# Substitutions in a nanobody against an HMA domain

Target, an HMA domain-containing protein from Methylocystaceae (possibly one domain of it): MIVLDVSGMTCDGCSKSVQSALSARDPDAVVVVNRVARRVSADTTLTAEEAIAAIEAAGYDAQLAVTG

Starting nanobody: QVQLVESGGGLVQAGGSLRLSCAASGFTLSDYETAWFRRAPGKEREFVAAIFARLGRTYYADSVKGRFTISRDHAKNTVSLQMNSLRPEDTAVYYCAAEKASGGPYIDIQGLDYWGQGTRVTVSA

The site centers on the target's Val30–Asn34 strand, flanked by loops, a neighboring strand carrying Asp43, and a helix bearing Ser15, Lys16 and Gln19. The nanobody's CDR3 pairs with the central strand through backbone hydrogen bonds, while CDR2 lies against target Val30 and Val32. Numbering is sequential along each chain, not by an antibody scheme.

All structures and effects on binding are computed, from a prediction model's assessment of the interface, rather than measured. Each design modifies the parent sequence, meaning the best one so far.

## 1. Arg57 to Gly

Arg57 in CDR2 rests on target Val30 and forms a salt bridge with Asp43. What happens when glycine replaces it?

Predicted affinity decreases. Gly57 makes no lasting contact, and two nearby links also disappear: binder Arg54 with target Asp28, and binder Tyr59 with target Ser41. Arginine may help position the whole loop.

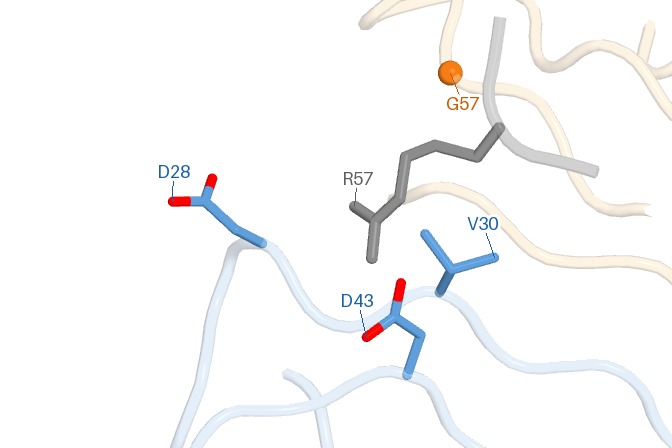
Arg57 to Gly, with the old side chain gray, the new residue orange, and target Asp28, Val30 and Asp43 blue. Dashes in these pictures mark polar contacts in a single prediction; the text goes by what most predictions agree on, which may be fewer bonds.

## 2. Pro105 to Tyr

Pro105 in CDR3 touches target Val30 and shares a backbone hydrogen bond with Val31. How does tyrosine compare?

It scores above proline and joins the parent sequence. Tyr105 keeps both contacts and also reaches target Asp28 and Ala29. The ring's broader coverage probably explains the gain, although binder Tyr59 loses its bond to target Ser41 and binder Asp108 no longer sits near the like-charged target Asp12.

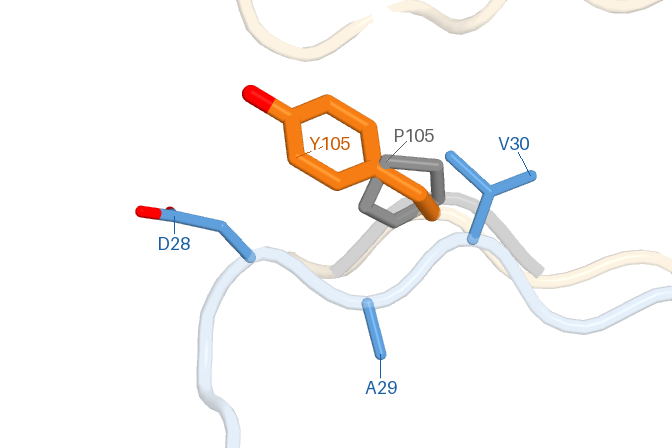
Pro105 to Tyr beside target Asp28, Ala29 and Val30.

## 3. Gln110 to Glu

Gln110 in CDR3 hydrogen-bonds to target Asn34 and the Arg35 backbone, and lies against Arg35 and Val36. What does similarly shaped glutamate do?

It is expected to hurt. The packing survives, but both hydrogen bonds vanish, plausibly because a carboxylate cannot donate them as an amide can.

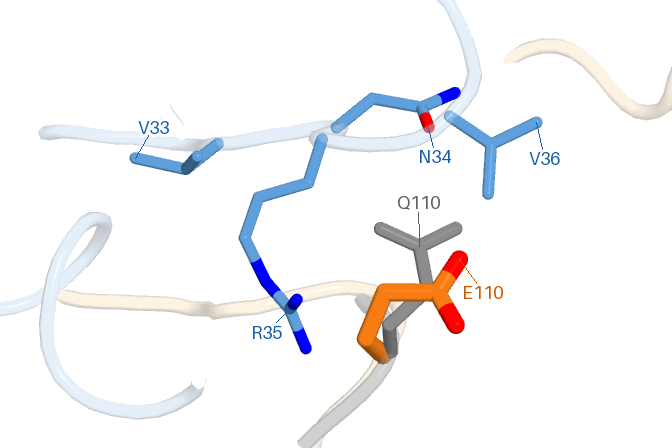
Gln110 to Glu near target Asn34, Arg35 and Val36.

## 4. Tyr106 to Leu

Tyr106 in CDR3 sits among target Ser15, Lys16, Gln19 and Val31, hydrogen-bonding to the Lys16 backbone. How does leucine fare?

Predicted affinity increases, and Leu106 is carried forward. It touches the same residues without the hydrogen bond, suggesting that a compact nonpolar group fits better between helix and strand.

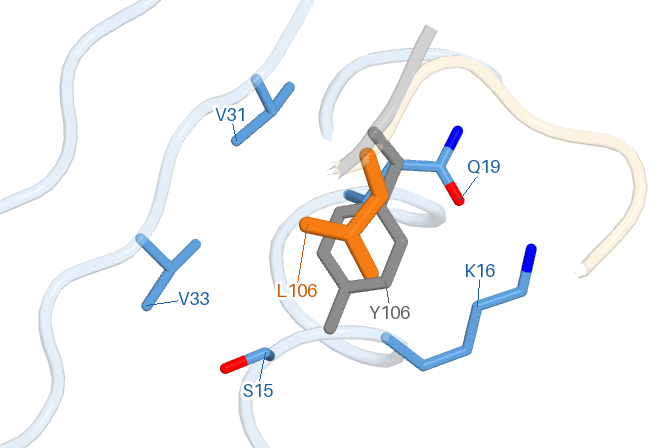
Tyr106 to Leu among target Ser15, Lys16, Gln19 and Val31.

## 5. Tyr105 to Ile

Tyr105 covers target Asp28, Ala29 and Val30 while its backbone pairs with Val31. What follows from placing isoleucine here?

Predicted affinity is far lower. The complex cannot be modelled reliably, so contacts offer no explanation. Since both proline and tyrosine are accommodated, one guess is that isoleucine's branching beside the backbone disturbs the loop.

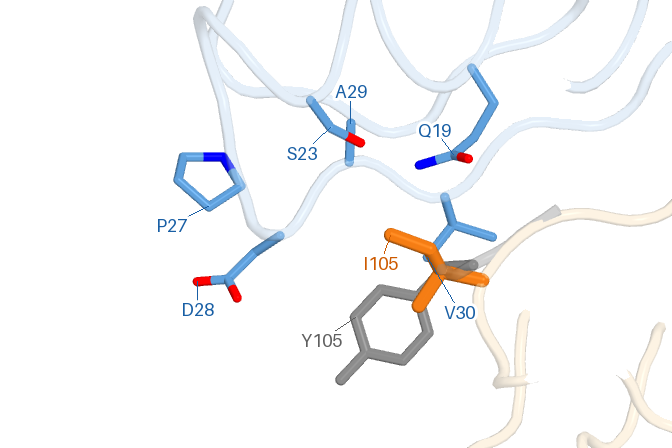
Tyr105 to Ile with target Asp28, Ala29 and Val30.

## 6. Arg57 to Asn and Tyr59 to Asn

Arg57 now hydrogen-bonds to the target's Asp28 backbone besides contacting Val30 and Asp43. Its CDR2 neighbor Tyr59 touches target Met1, Val30, Val32 and Asp43. What if both become asparagine?

The pair scores below the parent sequence. Asn57 has no stable partner, while Asn59 touches target Val30 and hydrogen-bonds to Asp43. Shorter reach is a likely cause, though the two effects cannot be separated.

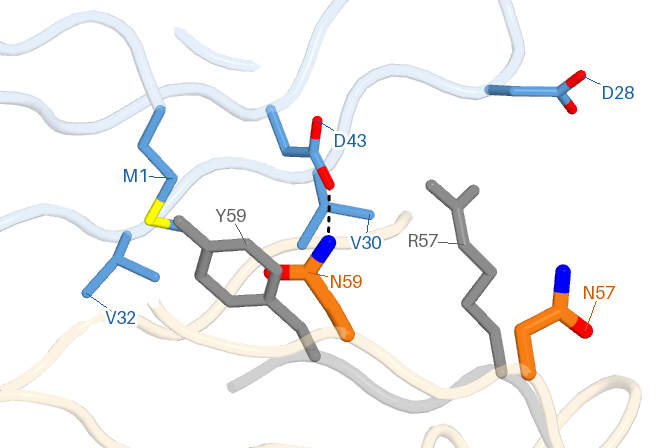
Arg57 to Asn and Tyr59 to Asn near target Val30, Val32 and Asp43.

## 7. Asp108 to Ile

Asp108 in CDR3 touches and hydrogen-bonds to target Ser15, and forms a salt bridge with Arg35. How does isoleucine perform?

The substitution is predicted to be deleterious. Ile108 lies against target Asp12 and Ser15 but makes neither polar link, and binder Leu106 loses touch with Ser15. Nonpolar contact seems a poor exchange at this charged spot.

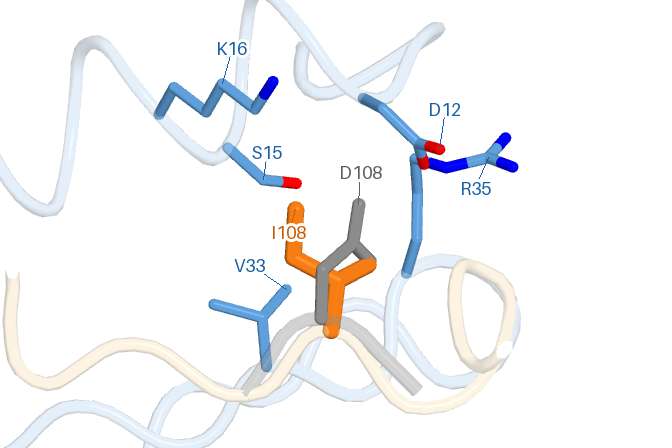
Asp108 to Ile beside target Asp12, Ser15 and Arg35.

## 8. Arg57 to Ser

Arg57 spans target Asp28, Val30 and Asp43. What is the effect of a small, polar serine?

Predicted affinity is lower. Like glycine and asparagine, serine keeps no steady contact, which suggests that the position depends on arginine's length and positive charge.

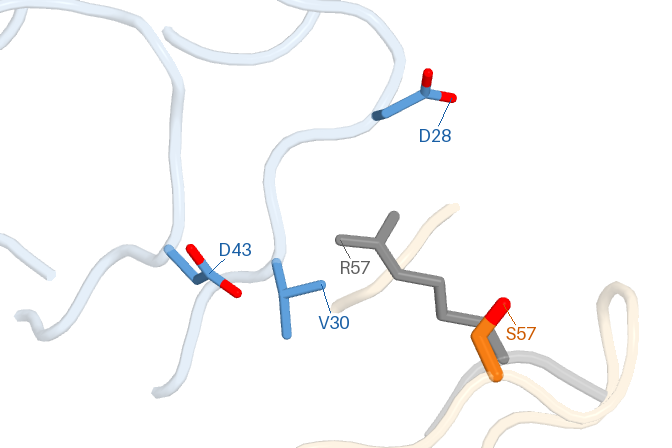
Arg57 to Ser with target Asp28, Val30 and Asp43.

## 9. Gln110 to Val

Gln110 combines hydrogen bonds to target Asn34 and Arg35 with packing against Arg35 and Val36. Where does valine rank?

It scores far below the parent sequence. Only packing against target Arg35 remains. Valine loses the same bonds as glutamate plus the Val36 contact, which may account for the larger drop.

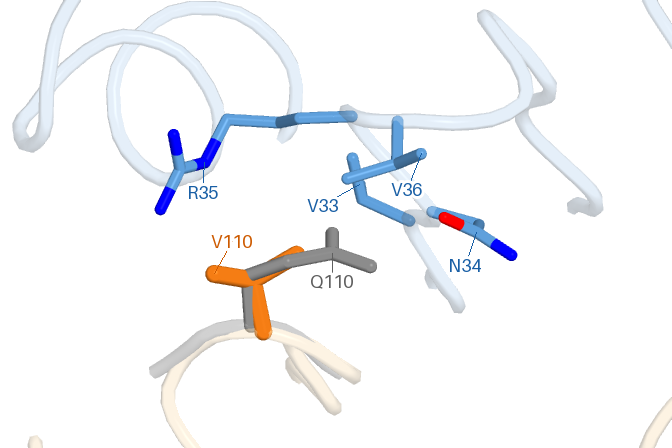
Gln110 to Val near target Asn34, Arg35 and Val36.

## 10. Ser102 to Gly

Ser102 in CDR3 only grazes target Lys16. What does glycine do here?

Predicted affinity is essentially unchanged, and the parent sequence keeps serine. Gly102 brushes the same lysine, so the hydroxyl apparently contributes little.

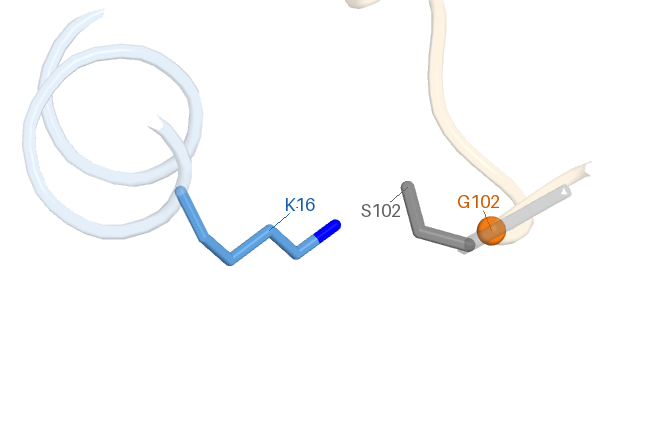
Ser102 to Gly beside target Lys16.

## 11. Leu106 to Ser

Leu106 contacts target Ser15, Lys16, Gln19 and Val31. How does serine fare among these mostly polar neighbors?

It is expected to hurt. Ser106 reaches only target Gln19. Despite its polar surroundings, this space seems to need nonpolar bulk.

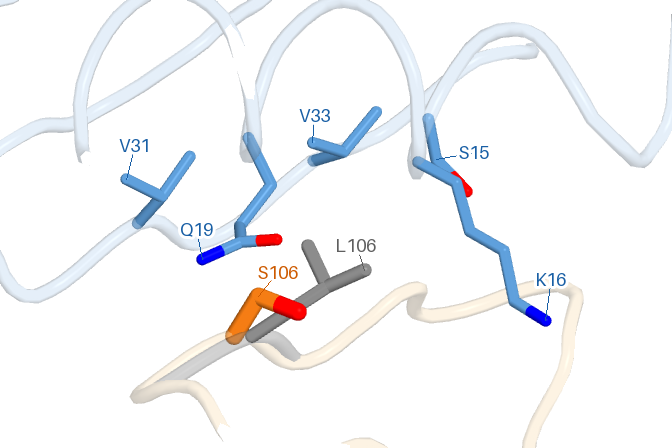
Leu106 to Ser among target Ser15, Lys16, Gln19 and Val31.

## 12. Glu99 to Gln and Ile109 to Trp

In CDR3, Glu99 has no consistent target contact, while Ile109 lies along target Val32, Val33 and Asn34 and pairs with the Val33 backbone. What do glutamine and tryptophan do together?

Predicted affinity is higher, and both enter the parent sequence. Gln99 still lacks a partner. Trp109 keeps the backbone bond and touches target Val33 and Asn34, but no longer Val32. These contacts do not explain the gain, and neither substitution can be credited alone.

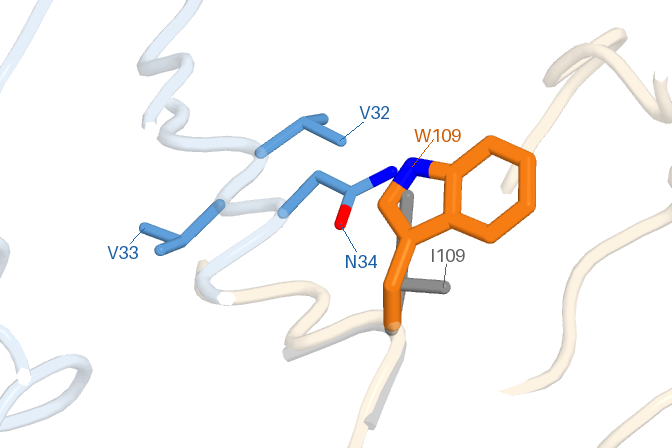
Ile109 to Trp along target Val32, Val33 and Asn34.

## 13. Tyr59 to Asn and Asp108 to Ile

Tyr59 now rests on target Val30, Val32 and Asp43, and Asp108 links to target Ser15 and Arg35. What results from changing both?

Predicted affinity decreases sharply. Asn59 touches target Val30 and bonds to Asp43, while Ile108 meets target Asp12 and Ser15. Binder Arg57 loses its salt bridge, and binder Leu106 loses target Ser15 and Val33. Disturbing both loops probably compounds the cost seen with Ile108 alone.

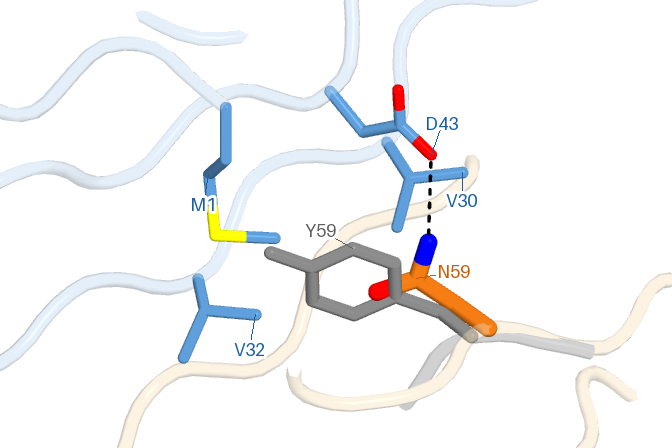
Tyr59 to Asn near target Val30, Val32 and Asp43.

## 14. Phe52 to Leu

Phe52 in CDR2 leans on target Val30. How does another hydrophobic residue, leucine, compare?

It is predicted to be strongly deleterious. Leu52 still touches Val30, so that contact alone does not explain the result. Binder Tyr59 gains contacts with target Met1 and Ser41, while binder Asp108 loses its salt bridge to target Arg35. The ring may therefore help set the nanobody's orientation.

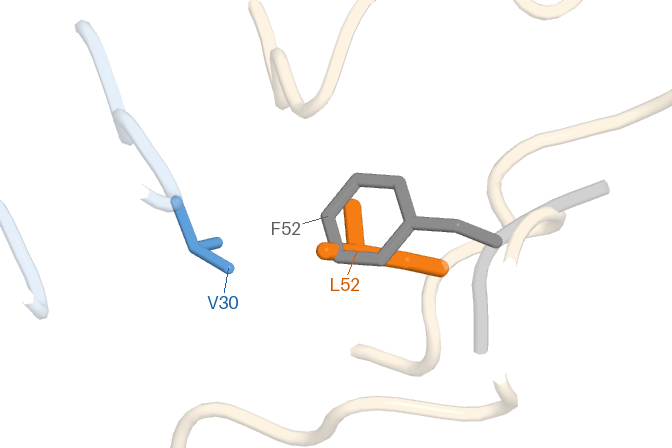
Phe52 to Leu beside target Val30.

## 15. Leu106 to Tyr and Gln110 to Glu

Leu106 now touches the target's helix, Val31 and Val33, while Gln110 engages target Asn34 through Val36. What happens with tyrosine and glutamate together?

The design scores far below the parent sequence. Tyr106 regains its bond to target Lys16 but touches neither valine, Glu110 retains only packing against target Arg35, and binder Asp108 loses its salt bridge. Each residue is the less favored choice in an earlier comparison, so both probably contribute.

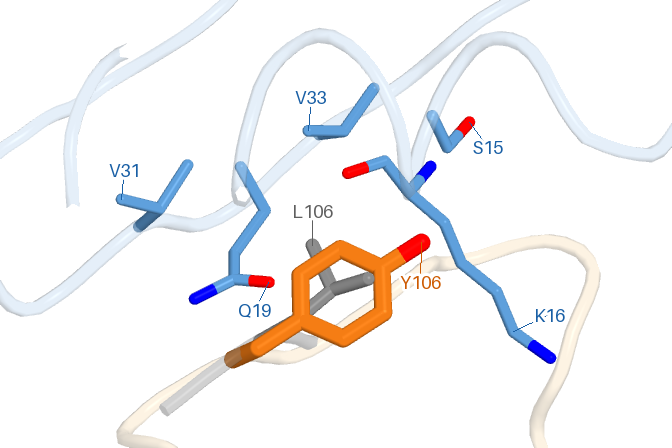
Leu106 to Tyr with target Lys16, Gln19, Val31 and Val33.

## 16. Ser102 to Phe and Leu106 to Val

The Ser102 backbone now hydrogen-bonds to target Lys16, and Leu106 contacts target Ser15, Lys16, Gln19, Val31 and Val33. What comes of enlarging one and shrinking the other?

The pair is predicted to be neutral and is not carried forward. Phe102 makes no sustained contact, and Val106 keeps target Ser15, Gln19 and Val31. Valine may bridge helix and strand well enough, although the two effects could also offset each other.

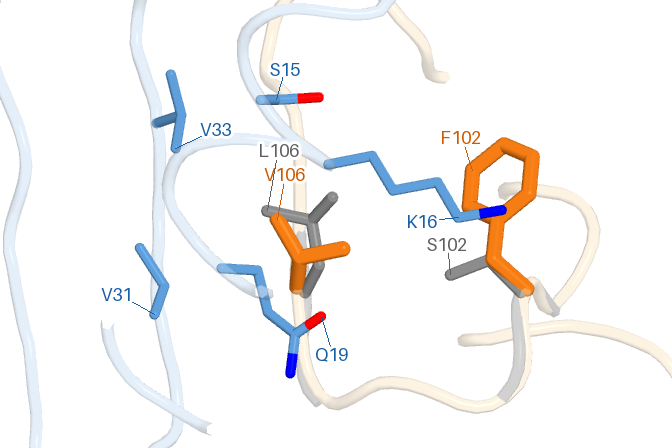
Ser102 to Phe and Leu106 to Val near target Ser15, Lys16, Gln19 and Val31.

## What this target wants from a binder

Design 12 is the best overall, with predicted affinity far higher than at the start and a confidently modelled interface. It combines Glu99 to Gln, Pro105 to Tyr, Tyr106 to Leu and Ile109 to Trp.

Its sequence: QVQLVESGGGLVQAGGSLRLSCAASGFTLSDYETAWFRRAPGKEREFVAAIFARLGRTYYADSVKGRFTISRDHAKNTVSLQMNSLRPEDTAVYYCAAQKASGGYLIDWQGLDYWGQGTRVTVSA

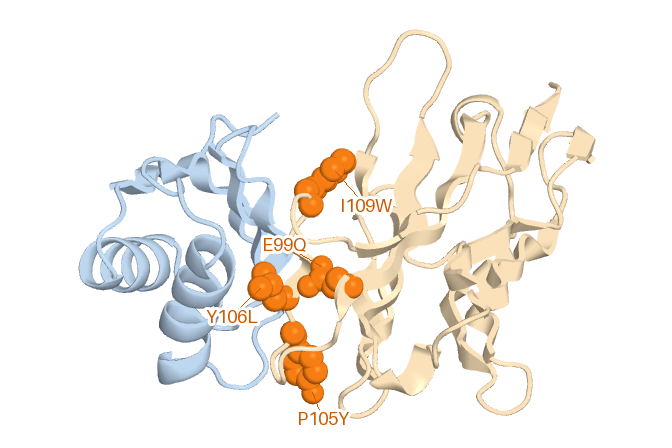
The final complex, with the target pale blue, the binder pale orange and the substituted side chains as orange spheres.

The predictions favor a CDR3 whose backbone, at 105, 107 and 109, pairs with target Val31 and Val33. Along it, they prefer tyrosine at 105, a medium aliphatic residue at 106, aspartate at 108 for target Ser15 and Arg35, and glutamine at 110 for target Asn34 and the Arg35 backbone. Trp109 and Gln99 are supported only as a pair. In CDR2, they favor aromatic Phe52 over target Val30 and long, positive Arg57 reaching target Asp43. Tyr59 also looks worth keeping, though it is never changed alone.

They disfavor short residues at 57, serine at 106, glutamate at 110, nonpolar replacements at 108 or 110, isoleucine at 105 and leucine at 52.